The binder covers a surface of the NifB/NifX family molybdenum-iron cluster-binding protein from unclassified Sulfuricurvum where helices flank strand residues, mixing hydrophobic side chains with lysines and arginines.

Target sequence: MLIAFASSDGVTVNQHFGWSKSFELYRITEDNAEFIKTLDSSQDAIEDEHEKLAYKISTVKEADIMYCSQIGPTASKMVLASKIYPMRSGENDRIDETIVKLQELLLGNPPPWLQRIVHTTKDKEIKCL

The binder is a nanobody, starting from: QVQLVETGGGLVQPGGSLRLSCTASGFTIEDYAMYWVRQAPGKGLEWLSEIAPLIDETSYADSVKGRFTISRDNAKNTLYLQMNSLQPDDTAVYFCAKSAEPYFTLDVRMDYWGQGTQVTVSS

Numbering is sequential along each chain, not by an antibody scheme, and all mutations are in the binder. Every structure and outcome here is computed, with no experimental check.

## Mutant 1

Problem: S59D in CDR2 joins T105L and V108A in CDR3. Val108 rests on target Pro111, while Ser59 and Thr105 only graze the target. What happens?

Solution: The calculation strongly disfavors this mutant and finds no reliable pose. Shrinking Val108 may cost hydrophobic contact, but no single mutation can be blamed.

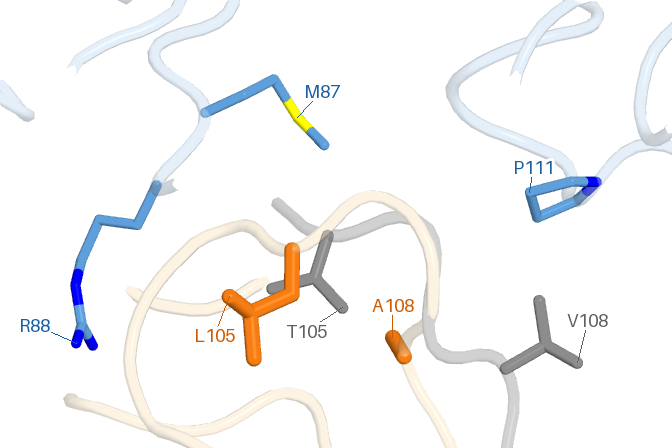
T105L and V108A near target Met87, Arg88 and Pro111, with old side chains gray, new ones orange and target residues blue. Dashes in these pictures mark polar contacts in a single prediction; the text goes by what most predictions agree on, which may be fewer bonds.

## Mutant 2

Problem: Phe104 in CDR3 nestles among target Leu80, Tyr85, Pro86 and Trp113, and shares a backbone hydrogen bond with target Arg88. What does F104K do?

Solution: It is predicted to diminish binding greatly, and no trustworthy pose emerges. A charged amine probably suits this hydrophobic site much less than an aromatic ring.

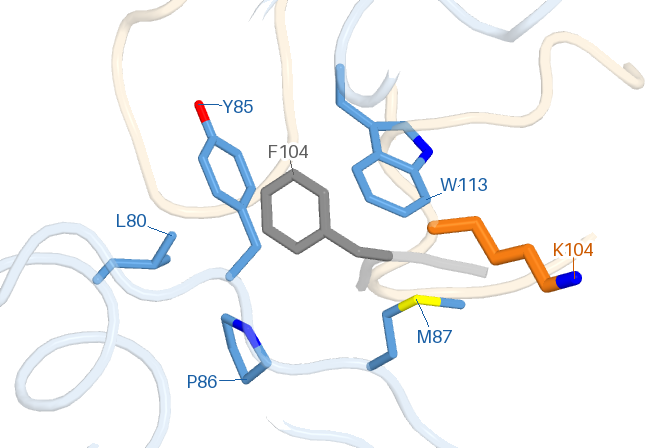
F104K overlaid on the earlier pose, among target Leu80, Tyr85 and Trp113.

## Mutant 3

Problem: Ser59 in CDR2 lightly brushes target Pro112 and Arg116. How does S59W fare?

Solution: It is predicted to boost binding, and this mutant becomes the working design. Trp59 lies against target Pro112, Trp113 and Arg116, so its broad ring likely covers surface that serine hardly reaches.

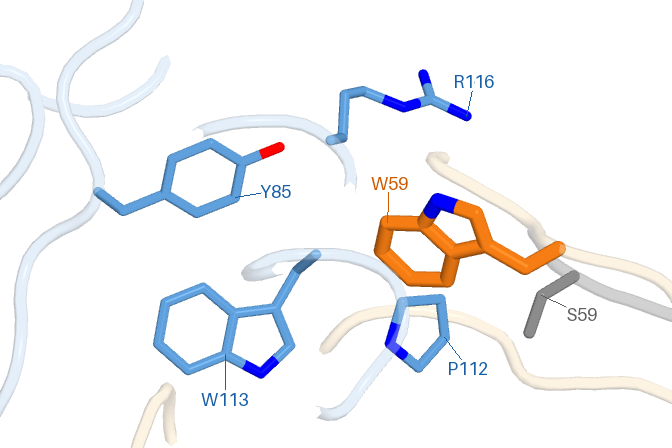
S59W beside target Pro112, Trp113 and Arg116.

## Mutant 4

Problem: In CDR2, Ile55 contacts target Leu80, while Glu57 hydrogen-bonds to target Tyr85 and forms a salt bridge with target Arg116. What follows from I55Y and E57W?

Solution: The mutant is a poorer predicted binder. Tyr55 still meets target Leu80 and Trp57 leans on target Arg116, but the hydrogen bond and salt bridge vanish. That loss is a plausible cause, though I55Y may contribute.

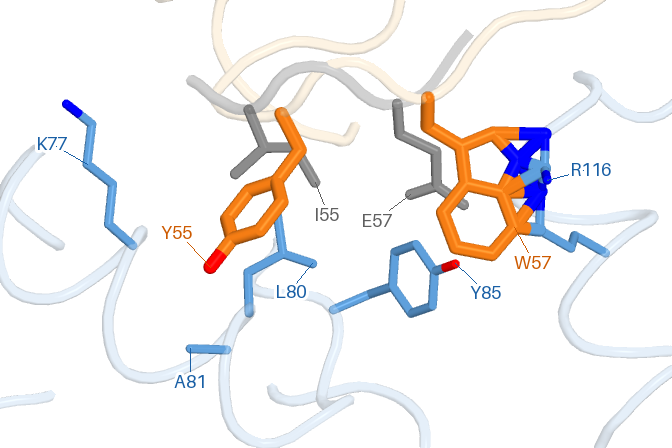
I55Y and E57W near target Leu80, Tyr85 and Arg116.

## Mutant 5

Problem: Leu54 in CDR2 sits against Lys77 and Leu80 on a target helix. What is the effect of L54D?

Solution: Predicted binding falls sharply. Asp54 forms a salt bridge with target Lys77 but leaves Leu80. The binder also loses its Glu30 salt bridge, its Glu57 hydrogen bond and the contact of Trp59 with target Trp113. A new charge pair apparently cannot replace leucine's nonpolar packing.

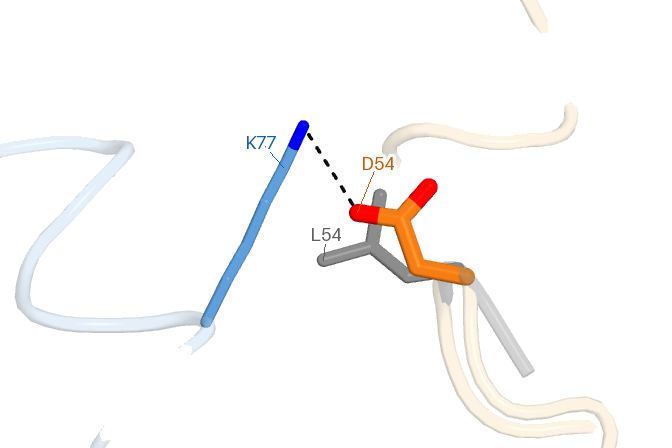
L54D beside target Lys77, with the old binder overlaid on the new pose.

## Mutant 6

Problem: L54F, E57R and Y103T come together. Leu54 touches target Lys77 and Leu80, Glu57 bonds to target Tyr85 and Arg116, and Tyr103 in CDR3 lies on target Arg88. What results?

Solution: The combination is heavily disfavored by the calculation, which cannot place the binder with confidence. Arg57 may repel target Arg116, although the other mutations could also matter.

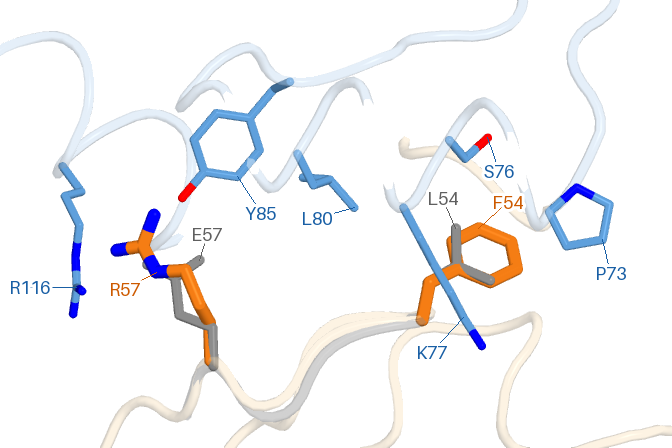
L54F and E57R overlaid on the earlier pose, near target Lys77, Leu80, Tyr85 and Arg116.

## Mutant 7

Problem: Thr105 in CDR3 skims target Met87 and Trp113. What does removing its methyl group through T105S do?

Solution: Predicted binding is essentially unchanged, and the working design keeps threonine. Serine makes the same faint contacts, suggesting that the methyl adds little.

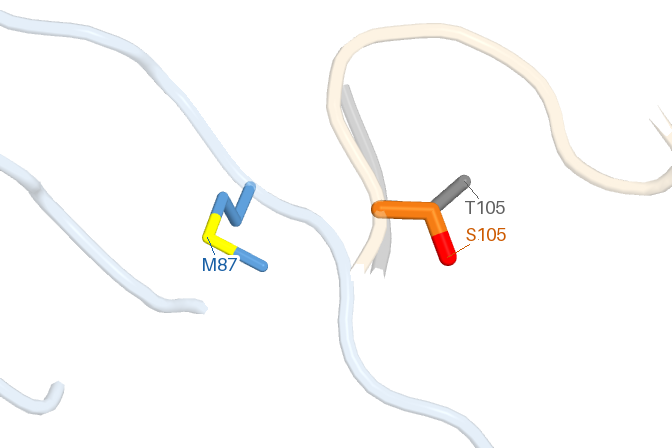
T105S next to target Met87.

## Mutant 8

Problem: Ala33 in CDR1 has no lasting target contact, while Trp59 covers target Pro112, Trp113 and Arg116. How do A33F and W59S fare together?

Solution: They give a better predicted binder, the new working design. Phe33 reaches target Trp113, and Ser59 touches target Pro112 and hydrogen-bonds to Arg116. Binder Trp47 gains target Pro112, while Tyr103 leaves target Arg88. Only A33F separates this mutant from the start, so the new ring likely drives the gain.

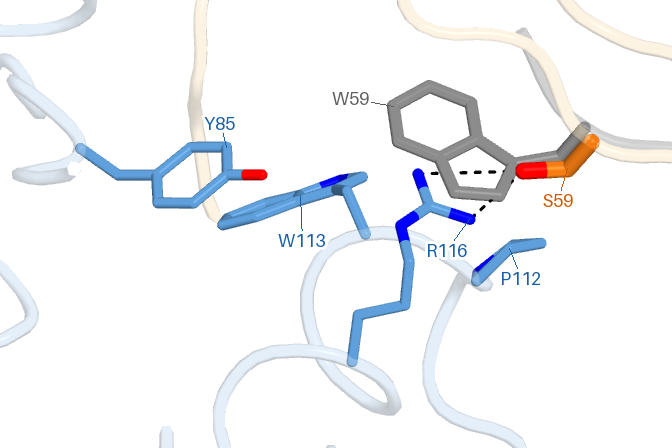
W59S beside target Pro112, Trp113 and Arg116.

## Mutant 9

Problem: Ser59 meets target Pro112 and Arg116, and Leu106 in CDR3 sits among target Tyr67, Met87, Lys101 and Leu102. What about S59I with L106F?

Solution: The calculation disfavors the pair. Phe106 adds contact with target Leu105, but Ile59 gives up the hydrogen bond to target Arg116. Either that loss or an awkward fit of the larger ring could be responsible.

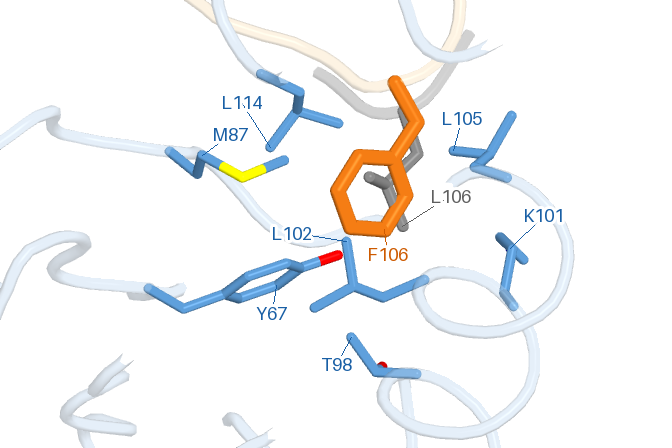
L106F among target Tyr67, Met87, Lys101, Leu102 and Leu105.

## Mutant 10

Problem: Leu54 still rests on target Lys77 and Leu80. What does L54E, with a longer acid than aspartate, do?

Solution: The result is a far poorer predicted binder. Glu54 only grazes target Pro73, Ser76 and Lys77, and the binder's Glu30 salt bridge and Glu57 hydrogen bond disappear again. Both acids lose target Leu80, which suggests that this position needs nonpolar contact.

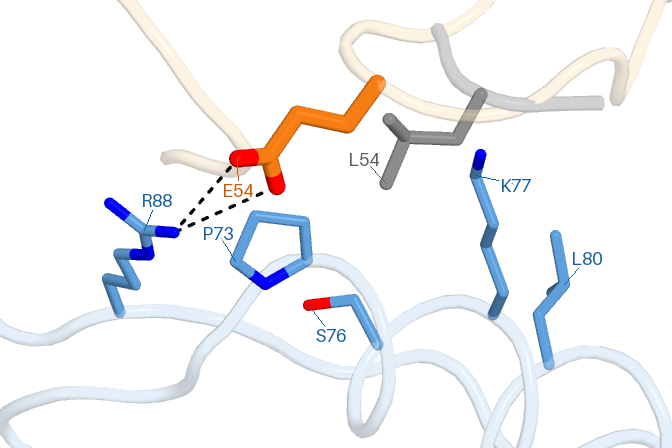
L54E near target Pro73, Ser76, Lys77 and Leu80.

## Mutant 11

Problem: Thr58 in CDR2 just reaches target Arg116, and Thr105 brushes target Met87 and Trp113. What comes of T58V and T105E?

Solution: They are predicted to diminish binding severely, leaving no dependable pose. A carboxylate at binder position 105 may be costly beside hydrophobic neighbors, but its effect cannot be separated from that of T58V.

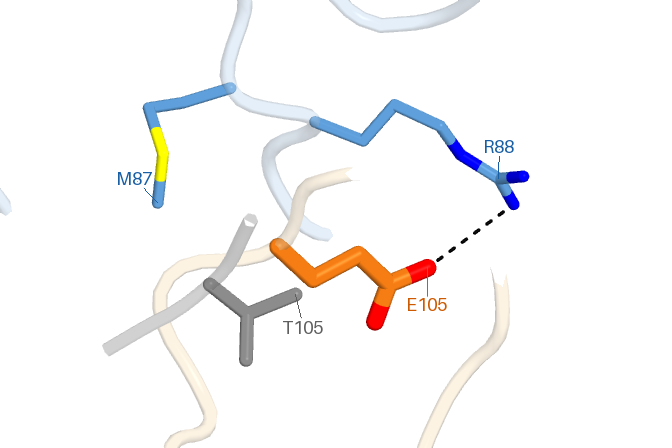
T105E near target Met87 and Arg88.

## Mutant 12

Problem: Phe33 contacts target Trp113, Glu50 in CDR2 meets target Pro112, and Phe104 lies among target Leu80, Tyr85 and Trp113. How do F33Y, E50D and F104V fare?

Solution: This mutant is strongly disfavored by the calculation. The binder shifts, and although Asp50 forms a salt bridge with target Arg116, Tyr33 and Val104 make only glancing contacts. Lost aromatic packing is a likely reason, with each mutation's share unknown.

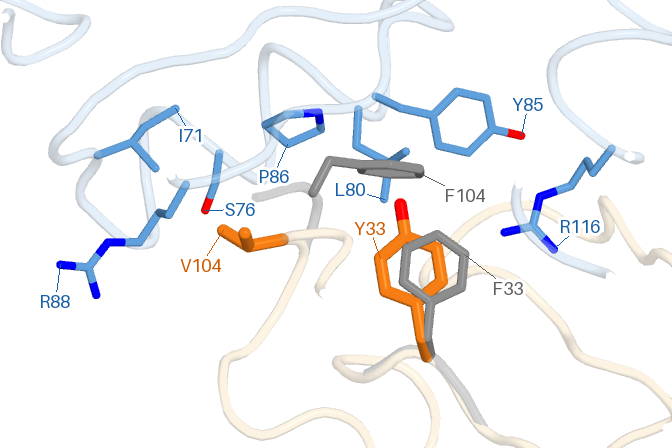
F104V and F33Y near target Leu80, Tyr85 and Pro86, with the old binder overlaid on the new pose.

## Mutant 13

Problem: Leu106 lies among target Tyr67, Met87, Lys101 and Leu102. What happens with L106A?

Solution: Predicted binding drops steeply. Ala106 scarcely reaches target Met87 and Leu105, probably leaving a hydrophobic hollow between strands and helix unfilled.

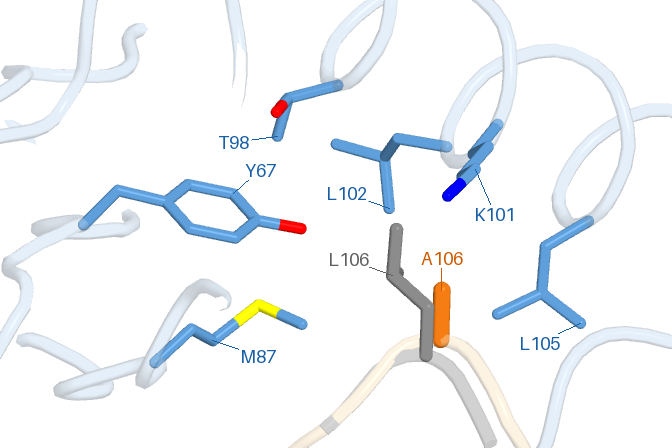
L106A among target Tyr67, Met87, Leu102 and Leu105.

## Mutant 14

Problem: Glu50 and Ser59 both touch target Pro112, and Ser59 hydrogen-bonds to target Arg116. What do E50D and S59R do?

Solution: They make a much poorer predicted binder. Asp50 nearly loses target Pro112, while Arg59 keeps it and hydrogen-bonds to target Gln115 in place of Arg116. The shorter acid, or a positive charge near target Arg116, may outweigh new contacts made by CDR3.

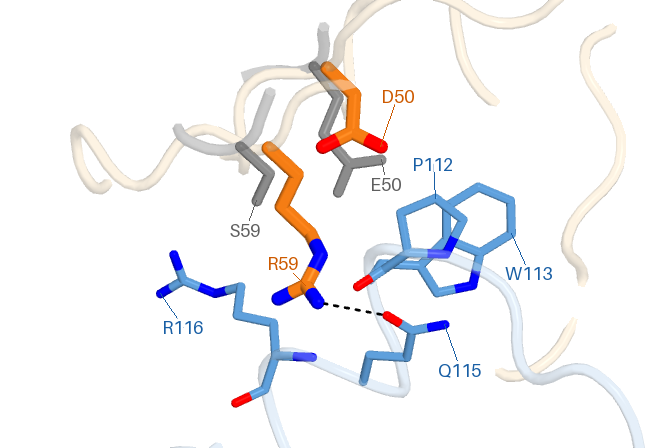
S59R and E50D near target Pro112, Gln115 and Arg116.

## Mutant 15

Problem: Glu30 in CDR1 forms a salt bridge with target Lys77, Ser59 contacts target Pro112 and Arg116, and Met110 in CDR3 has no steady target partner. What follows from E30D, S59W and M110L?

Solution: The calculation favors this mutant, which becomes the working design. Trp59 rests on target Pro112, while Asp30 and Leu110 make no lasting target contact. Binder Glu50 now lies against target Trp113 and hydrogen-bonds to its backbone, and binder Glu101 forms a salt bridge with target Arg88. These gains may offset the lost bonds, but no single mutation can be credited.

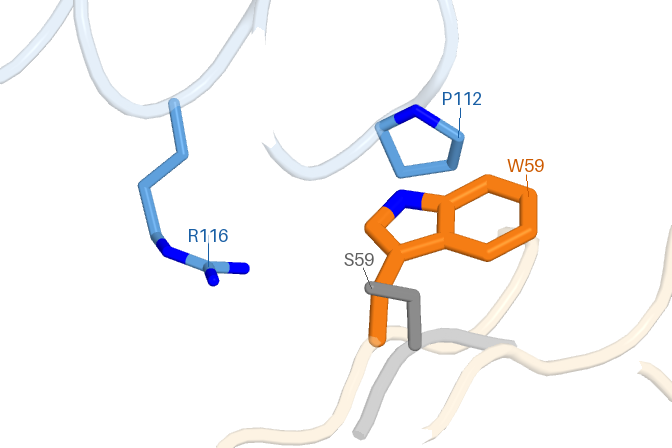
S59W beside target Pro112 and Arg116.

## Mutant 16

Problem: Leu54 touches target Lys77 and Leu80, and Trp59 covers target Pro112. How does L54G with W59V fare?

Solution: The pair is predicted to diminish binding greatly. Val59 contacts target Pro112 and Arg116, but Gly54 merely skims target Lys77. The binder moves, taking Phe33 off target Trp113. Losing leucine is a plausible cause, given the earlier results, though W59V may contribute.

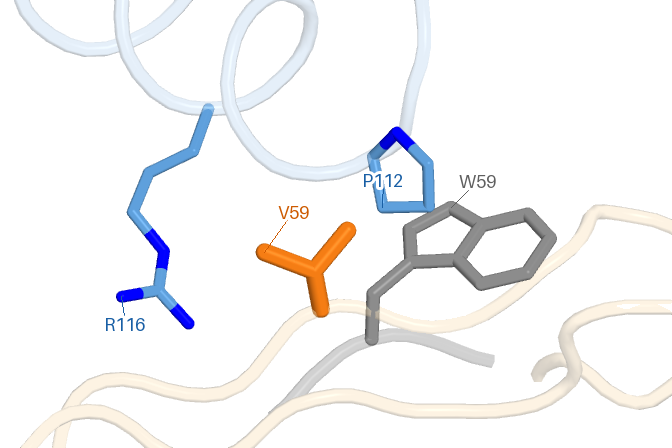
W59V beside target Pro112 and Arg116.

## Mutant 17

Problem: Phe33 lies against target Trp113. What does F33M do?

Solution: It is strongly disfavored by the calculation. Met33 still touches target Trp113 and binder Trp59 gains contacts, but binder Glu101 and Thr105 leave target Arg88. A rigid ring may seat the binder better than a flexible chain, although the local contacts do not explain so large a drop.

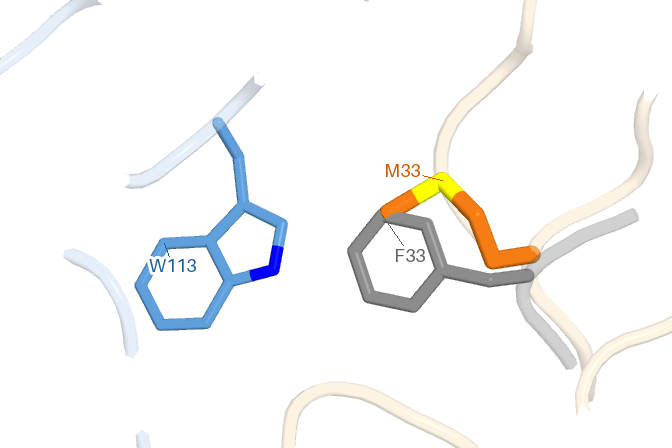
F33M against target Trp113.

## Mutant 18

Problem: Glu50 contacts target Pro112 and Trp113, hydrogen-bonding to the latter's backbone, and Trp59 also meets that proline. What results from E50I and W59E?

Solution: The mutant is a poorer predicted binder. Glu59 gains a salt bridge with target Arg116, but Ile50 keeps only target Pro112. Isoleucine's side chain cannot hydrogen-bond, which may explain the decline, as may the loss of the binder's tryptophan ring.

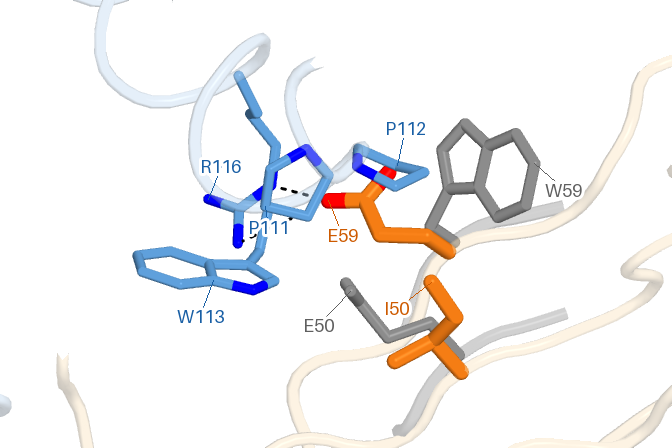
W59E and E50I near target Pro112, Trp113 and Arg116.

## What the target wants

Mutant 15 is the best design overall. It carries E30D, A33F, S59W and M110L, and is a far better predicted binder than the start, with a confidently modelled interface.

Final sequence: QVQLVETGGGLVQPGGSLRLSCTASGFTIDDYFMYWVRQAPGKGLEWLSEIAPLIDETWYADSVKGRFTISRDNAKNTLYLQMNSLQPDDTAVYFCAKSAEPYFTLDVRLDYWGQGTQVTVSS

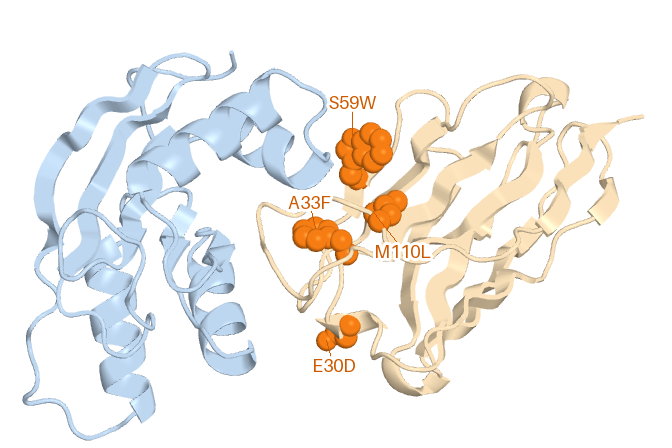
The final complex, with the target pale blue, the binder pale orange and side chains that differ from the start as orange spheres.

The predictions favor hydrophobic anchors on the binder: Leu54 against target Lys77 and Leu80, Phe104 among target Leu80, Tyr85 and Trp113, and Leu106 beside target Tyr67, Met87 and Leu102. They also favor phenylalanine at binder position 33, facing target Trp113, and tryptophan at 59, over target Pro112. Position 105 accepts either threonine or serine.

Around these anchors, the favored designs keep Glu50, which reaches the backbone of target Trp113, and Glu57, which bonds to target Tyr85 and Arg116. The evidence for both comes only from combined mutations.

The predictions argue against an acid at binder position 54, lysine at 104, alanine at 106 and methionine at 33. Although this target surface offers several positive charges, a new salt bridge is not expected to repay the loss of a hydrophobic anchor.